# Substitutions in a nanobody against a Lacticaseibacillus LSM domain protein

The target is an LSM domain-containing protein from Lacticaseibacillus, possibly represented here by a single domain. Its site combines strands bearing hydrophobic and charged side chains with an acidic helix and loop.

Target sequence: MNLDKYLFKNVRLTFSDGQILVGYIDDVTEAYDNENNEQSMTIIPAEGSLKGRPVEVFKSEIETVS

Starting nanobody (VHH) sequence: DVQLVESGGGLVQAGGSLGLSCAASGTIYRIYAMGWYRQAPGKQREMVATSFSDGRTKYADSAKGRFTISRDNAKNTVYLQMNSLKPEDTAVYYCNYRLPVSPYMRLIYWGQGTQVTVSS

This is the structural model for those sequences.
């Protein structure tokens, strides 16, 4: 899964424990720029306690993107 | 909540040196990463250097050999020593801290930015 295709899109993320995060992807960090050489993306949640605050998630932490 | 304050920016001659610092206020018991980014007019913000909690560092190619990131965990402060400065290093420099808020998420805090201007 290449995270670049989600840049500037609204997405719904799911995690292995069933948590859901819905929001806008305003940045993708390439693997070279991260400690574990994996992509991450910045999501701005549209709802919930973190609404409007930039949150980083790593590629390996995401179960699904829709 | 956490607030980040950058300092150390200014005007410097090409070939010169400048040290930046970024201090976090508030109670912080865990930081995943502390980093420096920069944005020149009309360009995208780019990573310059990142210090991870395990002691590893990463540098952009443009910064390697000239810039050094360091941190003082007791003060929740990250530093950027910039040597051999070039006019193309002119930018607003931002620090950010990435703090874990769940197993899957890190909240990103950004500073207000500090201007670095390198004259020829």
């Amino acid at each position: 899964m290449n995270l670049d295709k989600y840049l500037f899109k609204n997405v719904r993320l799911t995690f292995s424990d069933g948590q859901i995060l819905v929001g806008y992807i305003d940045d993708v960090t390439e693997a070279y720029d991260n400690e574990n050489n994996e992509q991450s993306m910045t999501i701005i949640p549209a709802e919930g306690s973190l609404k409007g605050r930039p949150v980083e998630v790593f590629k390996s932490e995401i179960e699904t993107v829709s | 909540d956490v607030q980040l304050v950058e300092s150390g920016g200014g005007l410097v001659q090409a070939g010169g040196s400048l040290g930046l610092s970024c201090a976090a206020s508030g109670t912080i018991y865990r930081i995943y990463a502390m980093g420096w980014y920069r944005q020149a007019p009309g360009k995208q913000r780019e990573m310059v250097a990142t210090s991870f909690s395990d002691g590893r560092t990463k540098y952009a190619d443009s910064a390697k050999g000239r810039f050094t990131i360091s941190r003082d965990n007791a003060k929740n402060t990250v530093y950027l020593q910039m040597n051999s400065l070039k006019p193309e290093d002119t930018a607003v420099y931002y620090c950010n801290y990435r703090l874990p808020v769940s197993p899957y998420m890190r909240l990103i805090y950004w500073g207000q930015g500090t201007q670095v201007t390198v004259s020829s």

Numbering is sequential along each chain rather than by an antibody scheme. Initially, the binder's CDR3 loop runs along target Pro54 to Phe58, while CDR2 faces target Tyr32 to Asn37. All structures and binding effects are computed, and none has been measured. Each step makes substitutions in the template, the best binder design up to that point.

## Step 1: K58I/L107N

The K58I/L107N variant is predicted to bind far less strongly than the template. In the template, binder Lys58 hydrogen-bonds to target Asn37, and binder Leu107 rests against target Arg53. The variant cannot be placed reliably on the target, so its contacts offer no explanation.

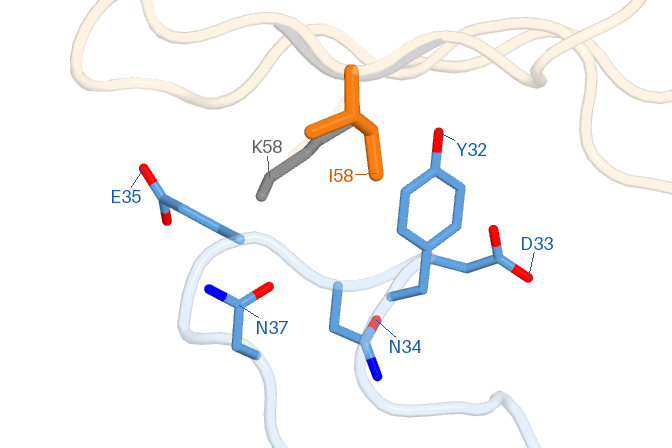
K58I overlaid on the earlier pose near target Tyr32, Asp33 and Asn37, with the old side chain gray, the new one orange and target residues blue. In every panel, a dashed line is a polar contact in that particular model; the discussion ignores those that don't recur across predictions.

## Step 2: F52E/Y104F

With F52E/Y104F, predicted affinity stays about where it was, and the template is retained. Binder Glu52 gives up contact with target Asn34 and brings a like charge near target Glu35. Binder Phe104 loses hydrogen bonds to target Ser16 and Asp17 but preserves the ring's packing, while binder Met105 gains target Gln19. These changes may be minor or may offset each other.

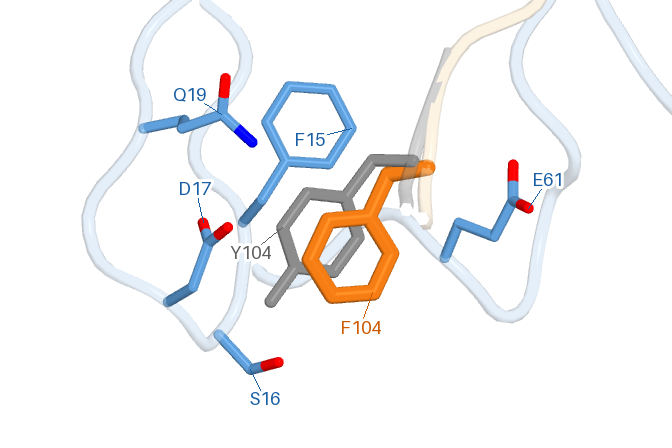
Y104F beside target Phe15, Ser16, Asp17 and Glu61.

## Step 3: D54P/R98A

Introducing D54P/R98A decreases predicted affinity. Binder Pro54 removes a negative charge near target Glu35 but scarcely reaches that residue. Binder Ala98 loses the arginine's packing and salt bridge with target Glu56, which plausibly outweighs any relief from repulsion.

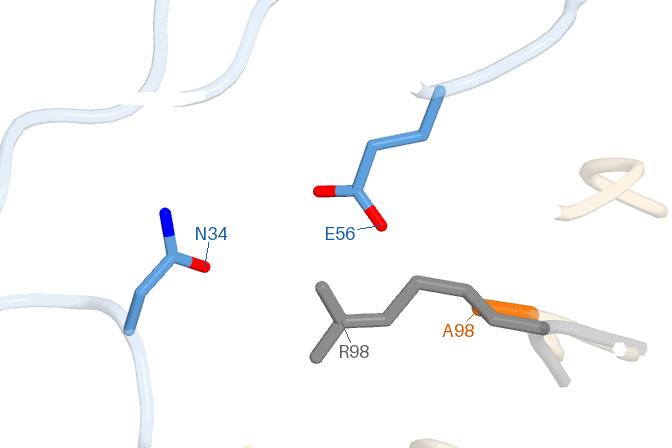
R98A beside target Asn34 and Glu56.

## Step 4: F52W/R98K

The F52W/R98K variant is predicted to bind far more strongly and becomes the template. In CDR2, the larger Trp52 ring covers target Asp33 as well as Asn34 and Glu35. Binder Lys98 preserves the salt bridge to target Glu56, and binder Tyr32 gains a hydrogen bond to target Glu35. Broader coverage of the acidic segment may help, but neither substitution is tested alone.

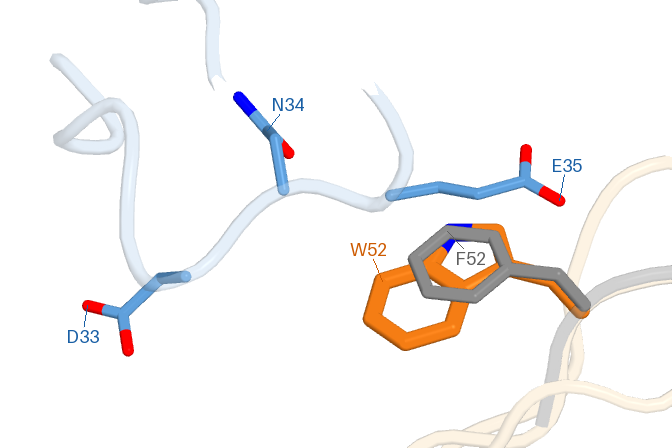
F52W beside target Asp33, Asn34 and Glu35.

## Step 5: K98T/L107F

With K98T/L107F, computed affinity falls sharply. Threonine cannot replace the salt bridge from binder Lys98 to target Glu56, and phenylalanine adds bulk where binder Leu107 meets target Leu50 and Arg53. Either could be costly, although no dependable model of this complex emerges.

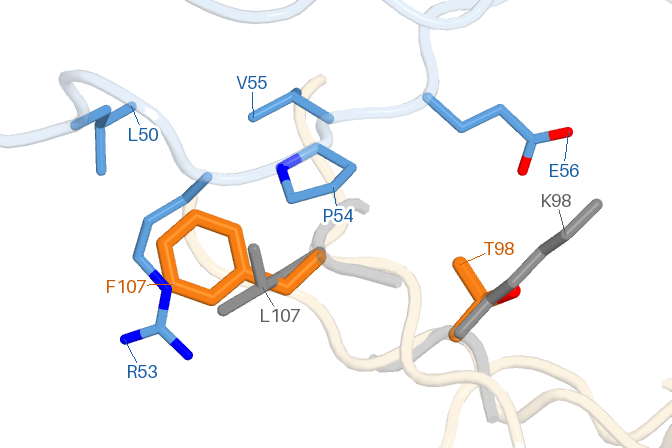
L107F and K98T near target Leu50, Arg53 and Glu56.

## Step 6: M105Y/I108V

Introducing M105Y/I108V lowers modelled affinity. Binder Tyr105 keeps target Val55 but trades target Leu21 for Leu50, while binder Val108 retains the backbone hydrogen bond to target Pro54. Binder Tyr104 and Leu107 lose their packing against target Glu61 and Arg53, respectively. This suggests a poorer CDR3 fit, despite a new salt bridge from binder Lys58 to target Asp33.

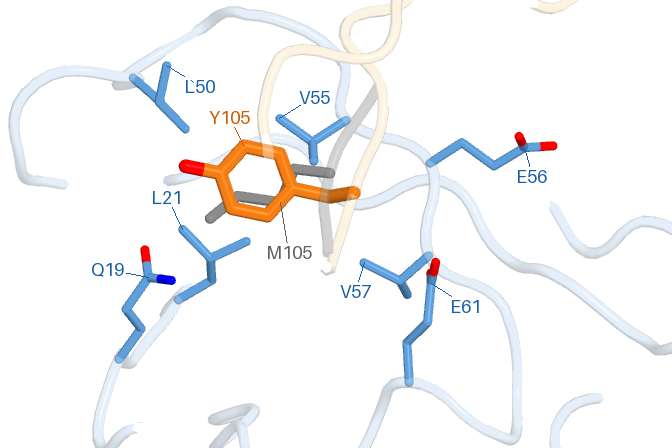
M105Y among target Leu21, Leu50 and Val55.

## Step 7: W52F/R106K

The W52F/R106K variant is expected to bind much less strongly than the template. Binder Phe52 loses target Asp33 and Asn34, keeping only Glu35. Binder Lys106 maintains backbone pairing with target Glu56 but lacks the arginine's salt bridges to target Glu56 and Glu61. Positive charge alone may not replace the reach of arginine's broad guanidinium group.

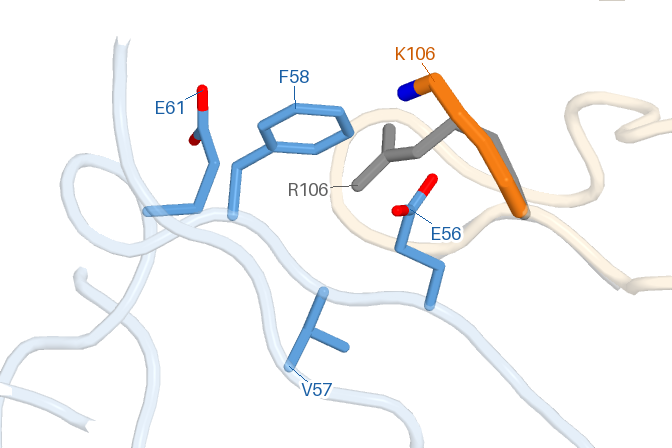
R106K beside target Glu56, Phe58 and Glu61.

## Step 8: Y104F/L107T

With Y104F/L107T, predicted affinity is essentially unchanged, and the template stands. Binder Phe104 keeps the ring's packing without the hydrogen bond to target Ser16, and binder Thr107 touches target Arg53 but no longer Leu50. Binder Tyr109 trades its hydrogen bond to target Arg53 for packing. New contacts from binder Met105 to target Phe15 and Gln19 may compensate.

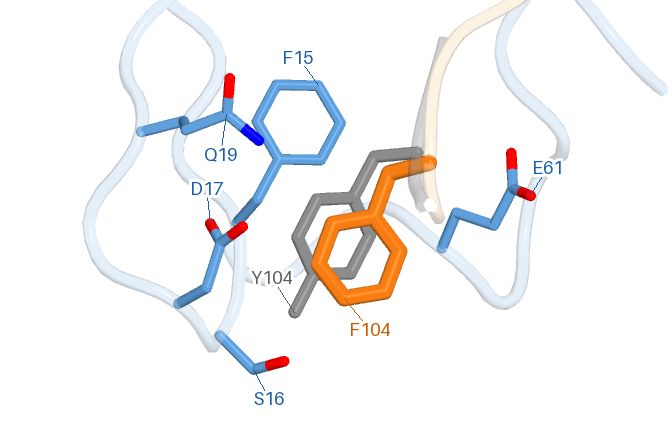
Y104F near target Phe15, Ser16 and Gln19.

## Step 9: K58R/L107I

Introducing K58R/L107I reduces computed affinity. Binder Arg58 adds a hydrogen bond to the backbone of target Asn34 but stops packing against target Asp33. Binder Ile107 keeps target Arg53 and loses Leu50. Since that contact also disappears in step 8 at no net cost, it is an unconvincing explanation by itself.

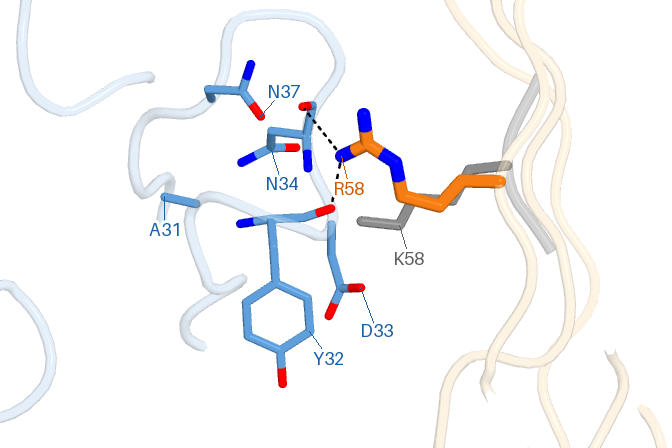
K58R beside target Tyr32, Asp33 and Asn34.

## Step 10: Y104V/R106E

The Y104V/R106E variant is predicted to bind far more weakly. Binder Val104 still touches target Phe15, Asp17 and Glu61, though the bond to target Ser16 is gone. Binder Glu106 loses the salt bridges to target Glu56 and Glu61 and the packing against target Phe58. Reversing the charge beside these acids is the likelier cause.

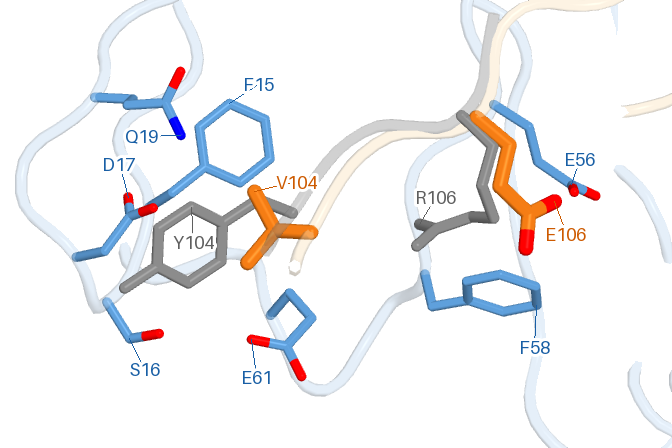
Y104V and R106E near target Phe15, Glu56, Phe58 and Glu61.

## Step 11: W52F/D54E

With W52F/D54E, modelled affinity stays roughly level, and the template is kept. Binder Phe52 loses target Asp33, and binder Tyr32 loses its bond to target Glu35. Binder Glu54, like the aspartate, leaves a negative charge near that same residue. Unless D54E compensates, tryptophan is dispensable, which points toward R98K in step 4 and R106K in step 7.

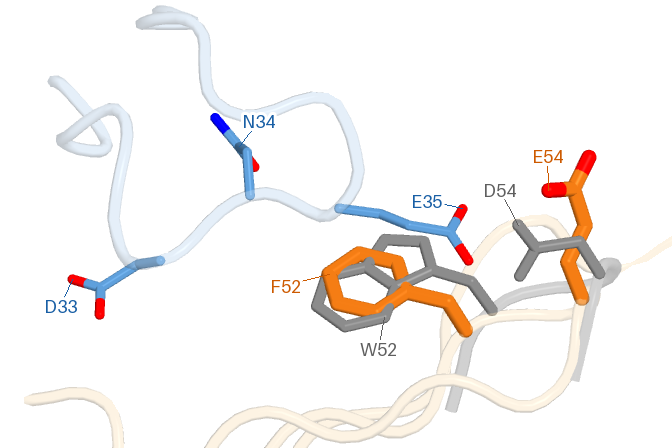
W52F and D54E beside target Asp33, Asn34 and Glu35.

## Step 12: R30G/Y104Q

Introducing R30G/Y104Q increases predicted affinity, and both substitutions are carried forward. Binder Gln104 still lies against target Phe15 and Glu61, and hydrogen-bonds to target Asp17 and Gln19 instead of Ser16. Binder Met105 gains target Phe15, so the loop may settle better. Binder position 30, in CDR1, makes no persistent contact before or after, leaving any contribution from it unexplained.

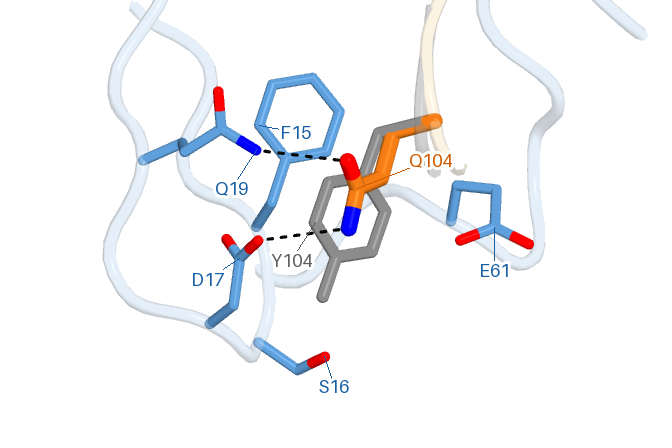
Y104Q among target Phe15, Asp17, Gln19 and Glu61.

## Step 13: D54Y/I108M

The D54Y/I108M variant is expected to bind less strongly than the template. Binder Tyr54 replaces a like charge with packing at target Glu35, and binder Met108 additionally reaches target Thr42. However, binder Tyr32 and Lys58 lose hydrogen bonds to target Glu35 and Asn37, and binder Met47 leaves target Asp33. The local gains may come at the expense of the surrounding fit.

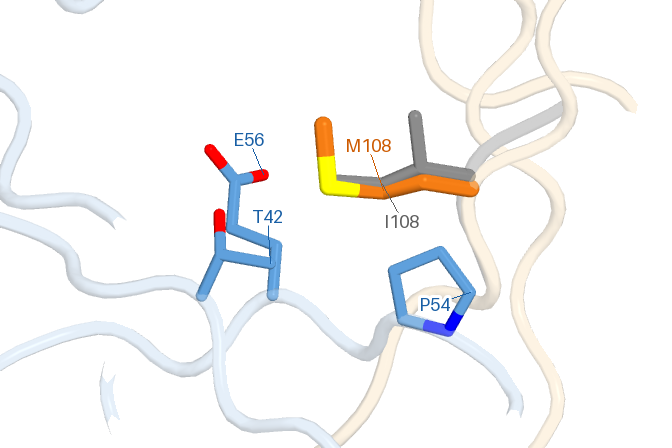
I108M beside target Thr42, Pro54 and Glu56.

## Step 14: L107F/Y109F

With L107F/Y109F, predicted affinity drops steeply. Binder Phe107 extends beyond target Arg53 to Leu50 and Val55, while binder Phe109 lacks the hydroxyl that bonds to target Arg53. Farther away, binder Met47 and Trp52 lose target Asp33 and Asn34, respectively. The missing bond and a shifted fit could both contribute.

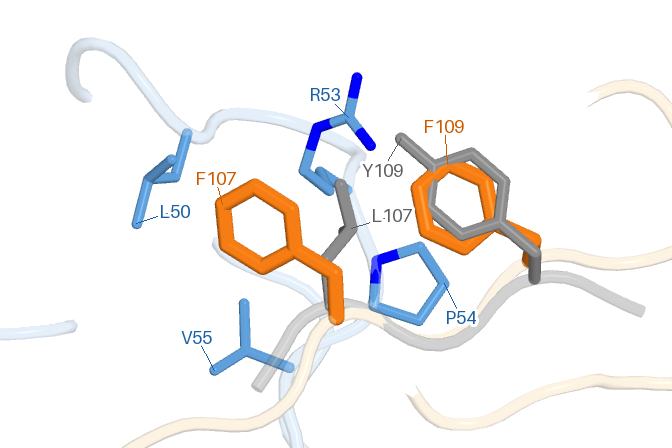
L107F and Y109F near target Leu50, Arg53 and Val55.

## Step 15: S102I/Y109T

Introducing S102I/Y109T decreases computed affinity. Binder Ser102 only grazes target Gln19, whereas Ile102 lies against target Leu50. The short binder Thr109 loses the tyrosine's hydrogen bond to target Arg53, and binder Lys58 loses its bonds to target Asn34 and Asn37. The added hydrophobic contact apparently does not repay these losses.

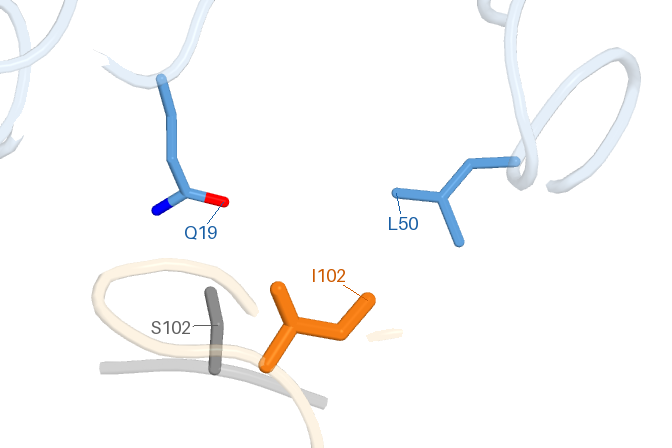
S102I near target Gln19 and Leu50.

## Step 16: M105G/R106K

The M105G/R106K variant is predicted to bind much more weakly. Binder Gly105 has no side chain to replace the methionine against target Phe15, Leu21 and Val55. Binder Lys106 keeps backbone pairing with target Glu56 but loses the salt bridge and the packing against target Phe58. Both hydrophobic and electrostatic losses probably matter.

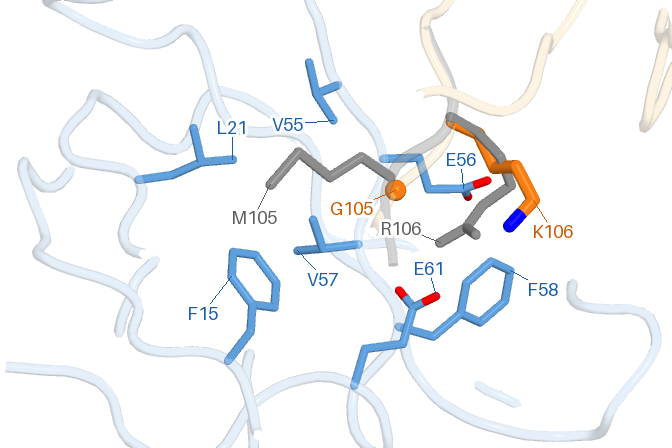
R106K and M105G near target Phe15, Leu21, Val55 and Glu56.

## Step 17: Q104W/I108R

With Q104W/I108R, modelled affinity falls substantially. Binder Trp104 meets target Phe15, Asp17 and Glu61 without the glutamine's hydrogen bonds. Binder Arg108 gains a salt bridge to target Asp27 but stops packing against target Pro54, and binder Arg106 stops packing against target Glu56. The bulkier pair may disturb the seating of CDR3.

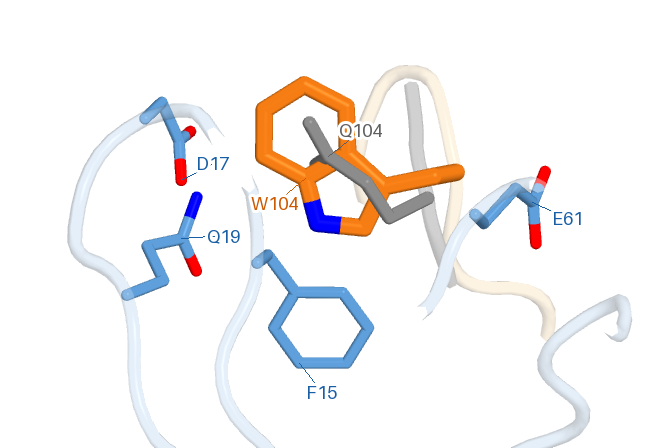
Q104W among target Phe15, Asp17, Gln19 and Glu61.

## Step 18: W52Y/K98D

Introducing W52Y/K98D greatly decreases predicted affinity. In the template, binder Trp52 covers target Asp33 to Glu35, and binder Lys98 pairs with target Glu56. Aspartate would be expected to repel that glutamate, but the variant's placement is too uncertain to confirm this.

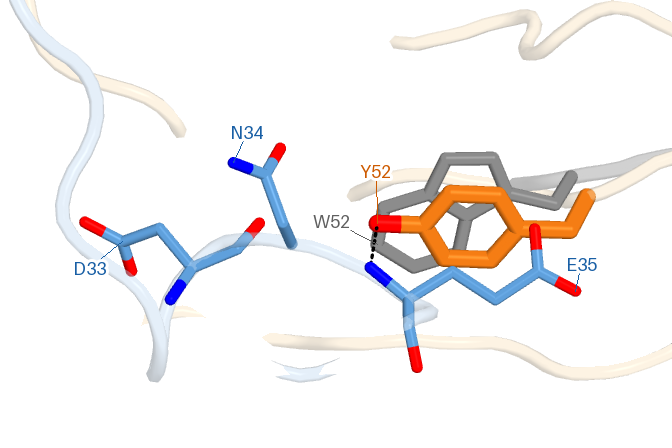
W52Y near target Asp33, Asn34 and Glu35.

## Step 19: R56I/Q104G

The R56I/Q104G variant is predicted to bind more strongly and becomes the template. Binder Ile56 still lies against target Glu35, without the arginine's bond to its backbone. Binder Gly104 gives up the glutamine's packing and hydrogen bonds, but binder Ser102 and the Pro103 backbone now bond to target Gln19. Glycine's flexibility may permit this arrangement, although its effect is not separated from that of R56I.

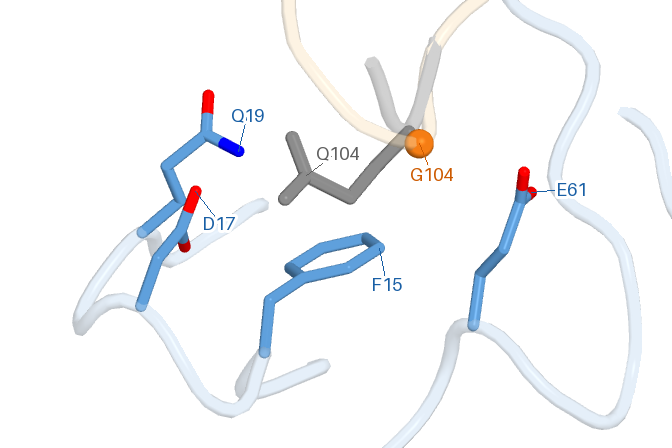
Q104G near target Phe15, Asp17, Gln19 and Glu61.

## The design carrying R30G/F52W/R56I/R98K/Y104G

The best design accumulates the substitutions of steps 4, 12 and 19. It is predicted to bind far more strongly than the starting nanobody, and its interface is modelled with confidence.

Final sequence: DVQLVESGGGLVQAGGSLGLSCAASGTIYGIYAMGWYRQAPGKQREMVATSWSDGITKYADSAKGRFTISRDNAKNTVYLQMNSLKPEDTAVYYCNYKLPVSPGMRLIYWGQGTQVTVSS

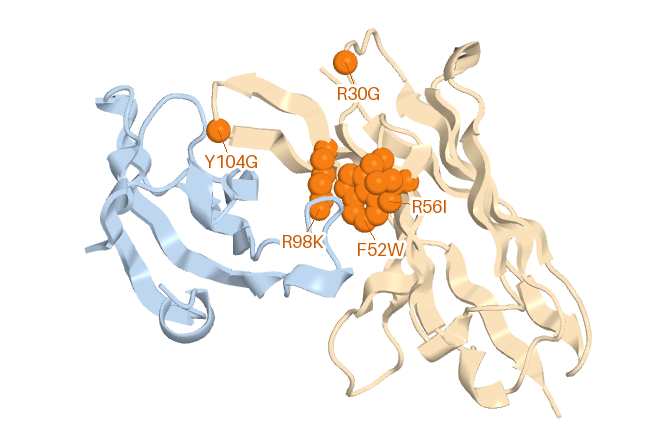
The final complex, with the target pale blue, the binder pale orange and side chains that differ from the start as orange spheres.

## What the target asks of a binder

The predictions favor a CDR3 whose backbone pairs with target Pro54 and Glu56, supported by positive side chains: lysine at binder position 98 and specifically arginine at 106, facing target Glu56 and Glu61. They also favor flexible or aliphatic packing, with binder Met105 on target Phe15, Leu21 and Val55, and binder Ile108 on target Pro54. Binder Leu107 and Tyr109 engage target Arg53. Binder position 104 needs no ring, and glycine serves when its neighbors bond to target Gln19.

Against the acidic helix and loop, the favored binder has tryptophan at 52, though phenylalanine can be tolerated, along with Ile56 for packing and Lys58 for hydrogen bonds.

The predictions argue against neutral or acidic residues at binder position 98, replacing Arg106 or Met105, phenylalanine at 107 and arginine at 108. Extra contacts at one position often accompany losses elsewhere, so the whole interface needs checking. Because every step pairs substitutions, these preferences for individual positions remain inferences.